# Fitting a minibinder to a phosphatidylethanolamine-binding protein

A lone arginine shares a stretch of strands with leucines and threonines at this site on the target, a phosphatidylethanolamine-binding protein from Alphaproteobacteria.

Target sequence: MQPVNILMTVDSITALSLGTLTGNLYLTDDAWCSQGKGTEALKTACRRGQTVNWRVLAVDVQSPAVIADIRFLDEAATLENSIGTPADTAIDPDTSRYIRPFWQTWSGIIPCNLQPGLYHYHLAFQIGAGPKSVMFTTSPALQLTA

Starting 72-residue minibinder: NRRRKERIAKEAKKIAEKEFGDVDEVEVFELRNRYGREKYLVVVFLKNGKLVLVLIYNYDRGVYFRTERFFR

In silico complex, binder last:
């Protein structure tokens, strides 16, 4: 089964300036029937046993963004064999209470026994230095079909 | 503005075709500021149903700002 790839594009400079991901985070994927491509609320069409890959891309090379956390609200949707590629961003000691590690990519496998449905996930980014630089959303979801 | 968006996407397609040959799909997204003004154009290319290339065009600077490759 071919993996599904999710691209997360972040306007990191504007997000930091405004203190919000709203209007500054855009998701798309290579699933042909997903809903909300090019928005914050992408519903990625996927199937049981499929590998899902996330990659973050900041629009401005001077202001990088890394994945701080991807965690499903429904624990039954927790992906199997999860693995991330570490980012080069140093961990700020003042943010040591945040989840580590930080990733440029993250992937995992949809559990084979997961029931079809809509599974929102907590998506958090580190967008620079300092405690105000971690931002999150729960708008995106996997749309698991039969 | 439609002509500009189309011209930019056409140029982006030439870049993609130089590296990957014919591509299956082109998806284009505009990122706007809170006042509705265009800031970036994100051009996404698929080949054989896979993401292969993303180009981000910066409207204010008139150039491609970032290139990211997925499939090798």

Every structure and binding verdict here comes from computation, not experiment. Each trial makes replacements in the baseline, the best binder so far, which changes only where stated.

## F29V

Binder F29, in the first strand, rests against target T28 and G38. How does F29V affect recognition of the target?

Recognition is predicted to suffer. Valine keeps T28 but misses G38, suggesting that the ring's reach matters.

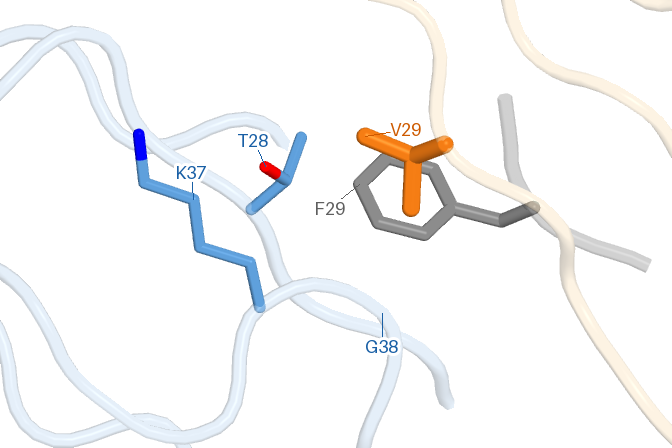
F29V near target T28, K37 and G38, with the old side chain gray, the new one orange and target residues blue. In every panel, a dashed line is a polar contact in that particular model; the text counts only contacts that most of the models share.

## F29D

Consider F29D, at the same contact with target T28 and G38. Does it raise, lower or preserve binding?

It lowers predicted binding. The binder shifts, and aspartate meets target Y26 instead. A small charged group probably substitutes poorly for a broad nonpolar ring.

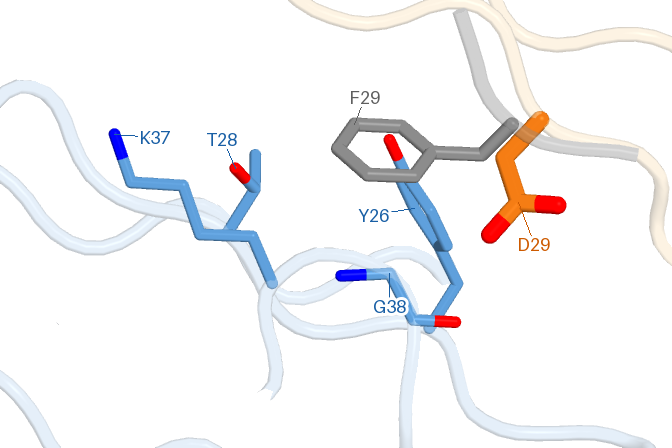
F29D with target Y26, T28, K37 and G38.

## I56S and R66V

Binder I56, in the third strand, contacts target L57 and V59. Binder R66, in the fourth, touches target L57 and V61 and hydrogen-bonds to the A58 backbone. What do you predict for complex formation with I56S and R66V?

It is predicted to be strongly disfavoured, and no reliable bound arrangement emerges. Losing nonpolar bulk and a hydrogen-bond donor together may be responsible.

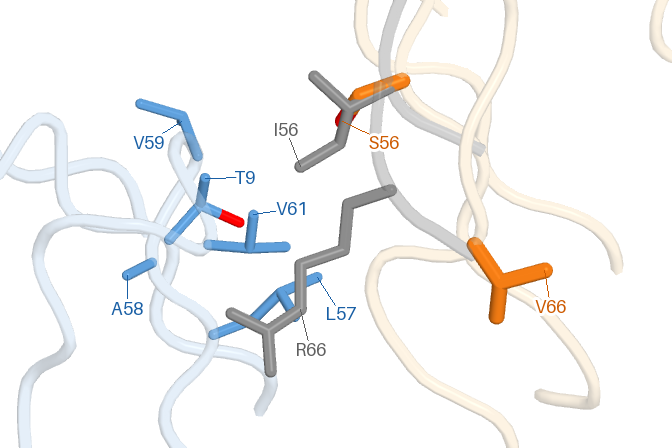
I56S and R66V laid onto the earlier pose, near target L57, A58, V59 and V61.

## E25R and L31I

Binder E25, in the first strand, has no lasting partner, while loop residue L31 touches target Y26. True or false: E25R with L31I strengthens binding?

True, predicted binding improves, and both replacements enter the baseline. I31 keeps target Y26, and binder K50 gains a hydrogen bond to the target's P3 backbone. Yet R25 sits near the like charge of target K37, so the contacts do not clearly explain the gain.

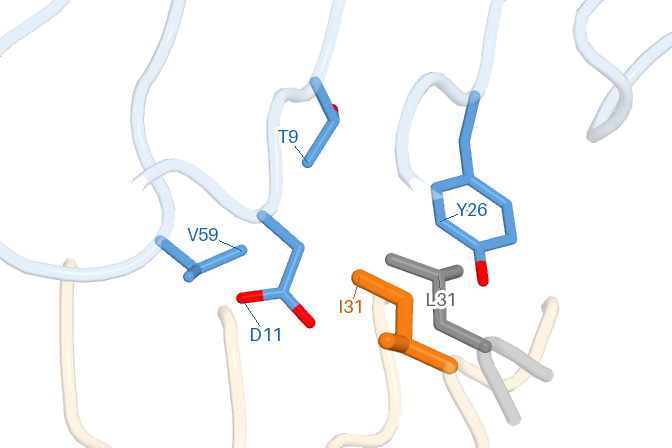
L31I with target T9, D11, Y26 and V59.

## F29L and V54Q

Binder F29 now touches target Y26 and G38, and third-strand V54 lies against target L7 and L57. What consequence do F29L and V54Q have for binding?

Modelled binding becomes much weaker. In a shifted pose, L29 meets target T28 and Q54 keeps only target L7. A polar amide probably suits the leucines poorly, though losing the ring may also matter.

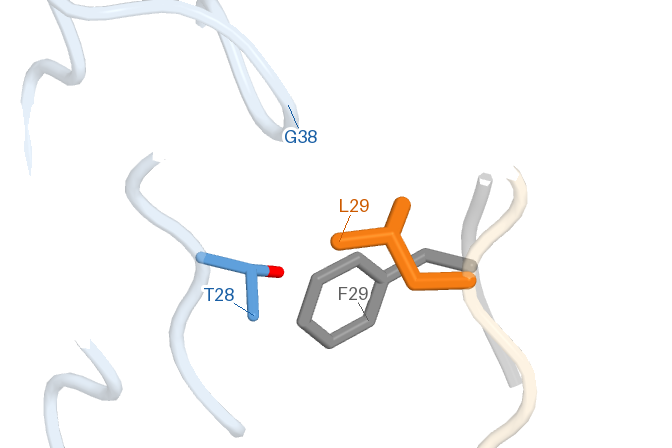
F29L near target T28 and G38, with the old binder laid onto the new pose.

## V44Y and K50H

Binder V44, in the second strand, grazes target L7 and T28. Its loop residue K50 touches target Q2 and hydrogen-bonds to the P3 backbone. Do V44Y and K50H compromise binding?

Yes, predicted binding is severely compromised. Tyrosine hydrogen-bonds to target T28 and the D29 backbone, while histidine only brushes P3. The new bonds may not offset tyrosine's bulk or the lost lysine contacts.

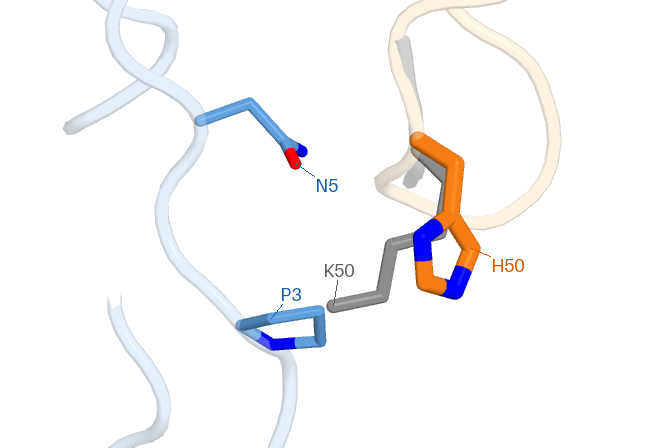
K50H near target P3 and N5, with the old binder laid onto the new pose.

## E27L

Binder E27, in the first strand, hydrogen-bonds to target T28 and forms a salt bridge with K37. What does E27L do to recognition?

Recognition is expected to suffer greatly. The binder moves, and leucine meets target D30. Its inability to make either polar interaction is the likely cause.

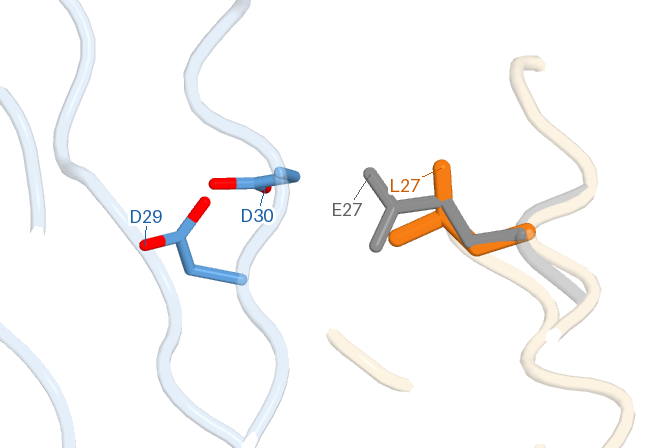
E27L near target D29 and D30, with the old binder laid onto the new pose.

## F70Q

Binder loop residue F70 leans on target L7 and R55. Does F70Q raise, lower or preserve binding?

It sharply lowers computed binding. Q70 makes a backbone hydrogen bond to target R55 but loses the ring's packing, and binder R66 releases target L57 and A58. This spot seems to prefer nonpolar side chains.

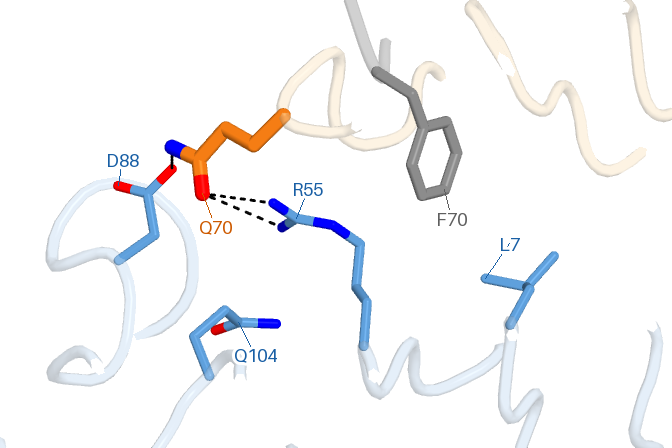
F70Q with target L7, R55, D88 and Q104.

## K50T and F70W

Binder K50 engages target Q2 and P3, and binder F70 covers target L7 and R55. How will K50T and F70W affect complex formation?

They are predicted to leave it about the same. Threonine has no lasting contact, and tryptophan only skims target R55. The shifted pose may compensate by bringing binder F29 against target T28 and K37.

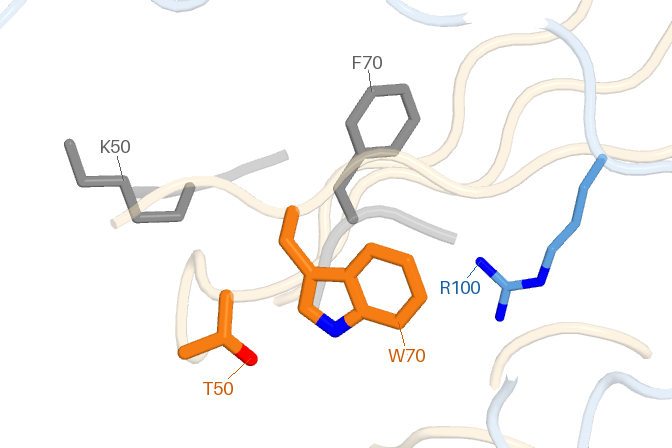
K50T and F70W with target R100, the old binder laid onto the new pose.

## R34M

Binder loop residue R34 touches target L18. True or false: R34M strengthens binding?

False; predicted binding is essentially unchanged. Methionine loses that contact, which therefore seems dispensable.

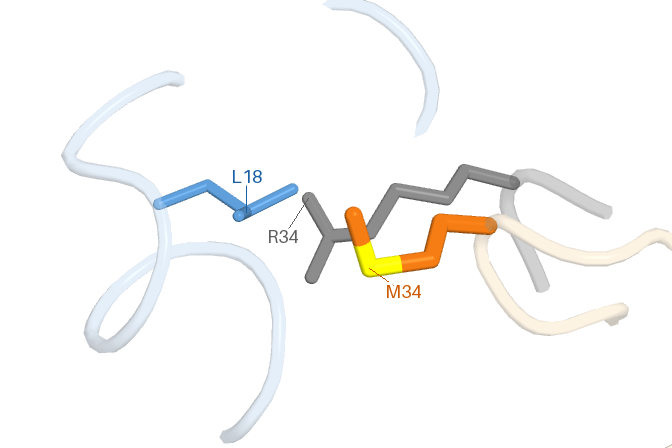
R34M with target L18.

## E27K

Binder E27 still pairs with target T28 and K37. What consequence does E27K have for binding?

Predicted binding becomes far weaker, with no dependable pose. Lysine probably repels target K37. Together with E27L, this argues for a negative charge here.

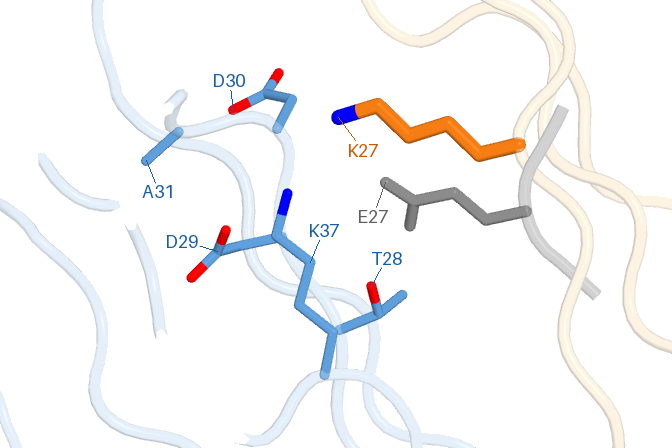
E27K with target T28, D29, D30 and K37.

## Y40W

Binder Y40, in the second strand, rests on target V59. Does Y40W compromise binding?

No, modelled binding is intact. Tryptophan keeps target V59 and adds D60, while binder K50 loses its hydrogen bond. The larger ring apparently brings no net benefit.

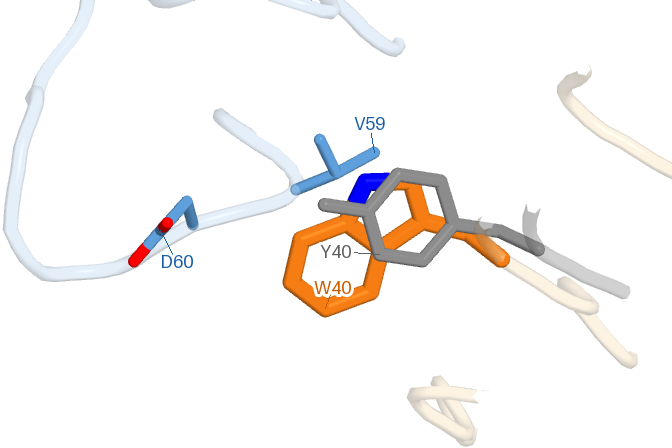
Y40W with target V59 and D60.

## E30R and R66K

Binder E30, in the first strand, grazes target Y26, while binder R66 engages target L57, A58 and V61. How do E30R and R66K affect recognition?

Predicted recognition suffers. R30 remains marginal, and K66 keeps only target L57. The shorter lysine's lost hydrogen bond is a plausible cause, although neither replacement is tested alone.

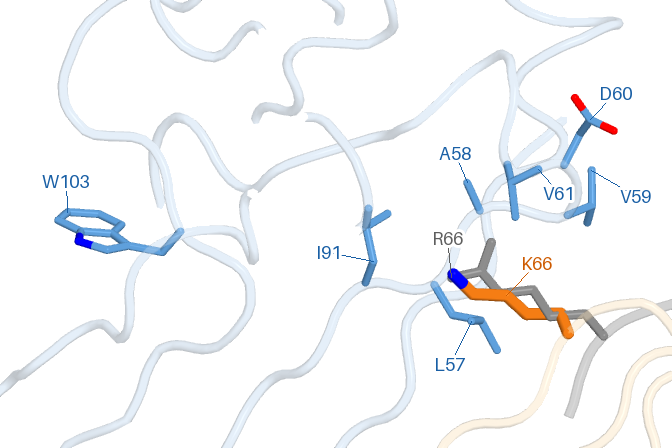
R66K with target L57, A58, V59 and V61.

## I56F and F70V

Binder I56 touches target L57 and V59, and binder F70 touches target L7 and R55. Do I56F and F70V raise, lower or preserve binding?

They raise predicted binding, and both join the baseline. In a shifted pose, F56 adds target T9 to the old contacts, while V70 keeps target R55. The ring may cover this largely nonpolar patch better, but the credit belongs to the pair.

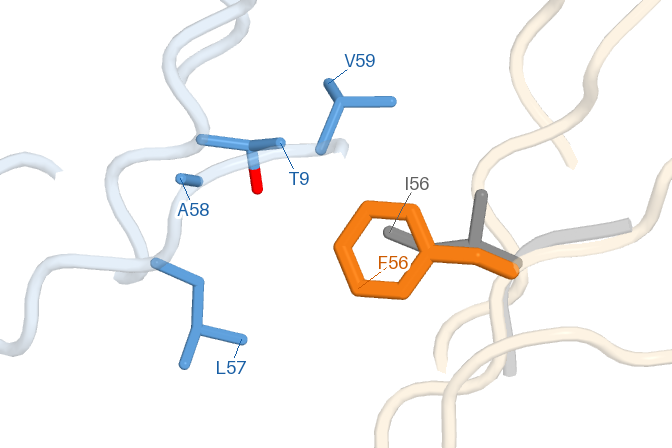
I56F with target T9, L57, A58 and V59.

## E30L

Binder E30 scarcely reaches target Y26. What do you predict for complex formation with E30L?

It is predicted to be essentially unaffected. Leucine is just as peripheral, which probably explains why removing the charge matters little.

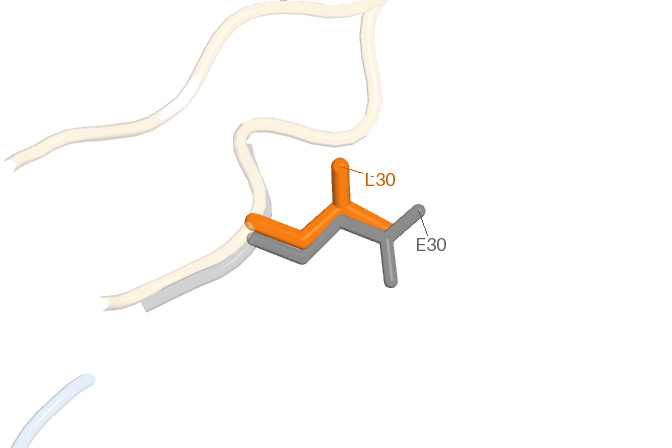
E30L, with no target residue close enough to draw.

## F56Y and R66V

Binder F56 covers target T9, L57 and V59, while binder R66 touches target V61 and hydrogen-bonds to the A58 backbone. True or false: F56Y with R66V strengthens binding?

False; computed binding gets weaker. Tyrosine takes over the bond to target A58 but loses L57, and valine finds no stable partner. The hydroxyl apparently cannot repay the combined losses.

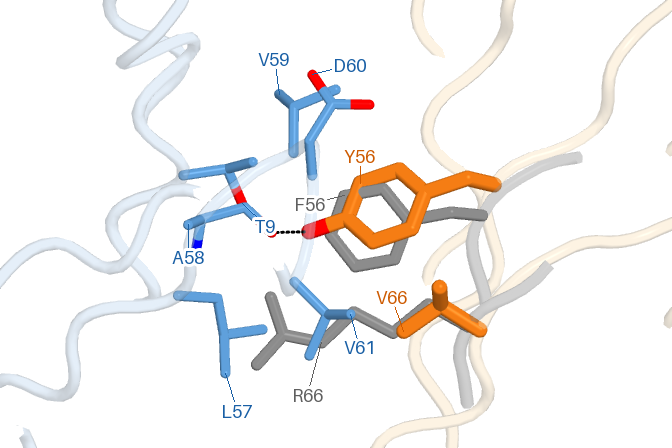
F56Y and R66V with target T9, L57, A58, V59 and V61.

## L51I

Binder loop residue L51 lies against target D29 and D30, making a backbone hydrogen bond to the latter. What consequence does L51I have for binding?

Predicted binding becomes stronger, and the baseline takes on L51I. Isoleucine makes the same contacts, so they do not explain the gain. Branching nearer the backbone might steady the loop.

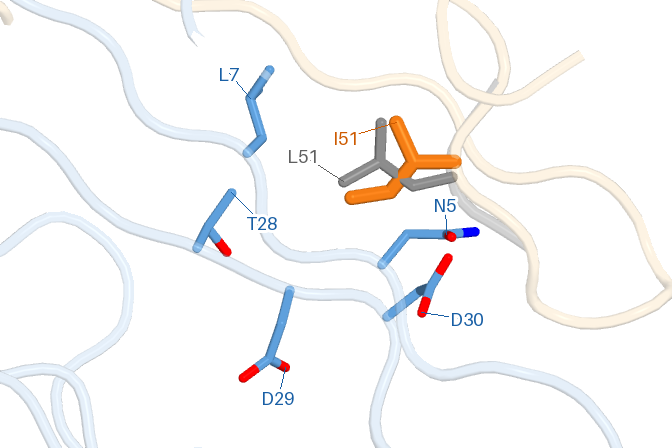
L51I with target N5, L7, T28, D29 and D30.

## What this target wants

The best design carries E25R, L31I, L51I, I56F and F70V, and is predicted to bind far better than the start.

Final sequence: NRRRKERIAKEAKKIAEKEFGDVDRVEVFEIRNRYGREKYLVVVFLKNGKIVLVLFYNYDRGVYFRTERVFR

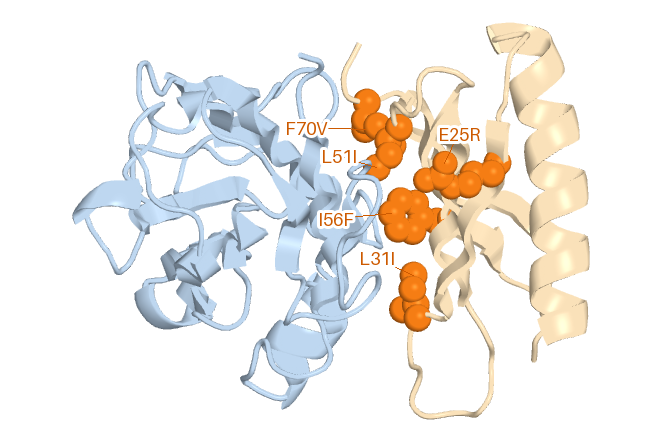
The final complex, with the target pale blue, the binder pale orange and changed side chains as orange spheres.

The predictions favor an acidic side chain at binder position 27, facing target K37, and an aromatic ring at 29, over target T28 and G38. Across target L7, T9, L57 and V59, they favor the binder's nonpolar V54 and F56, with R66 reaching the target's A58 backbone. Isoleucine is preferred to leucine at binder position 51. In the final model, target R55 forms a salt bridge with binder E68 and lies against binder V70 and F71.

Binder positions 30, 34 and 40 tolerate the single replacements tried. The predictions argue against removing or reversing the charge at 27, giving up the ring at 29, or placing glutamine at 70. Less directly, paired replacements warn against polar side chains at 54 and 56, shortening R66, and combining V44Y with K50H.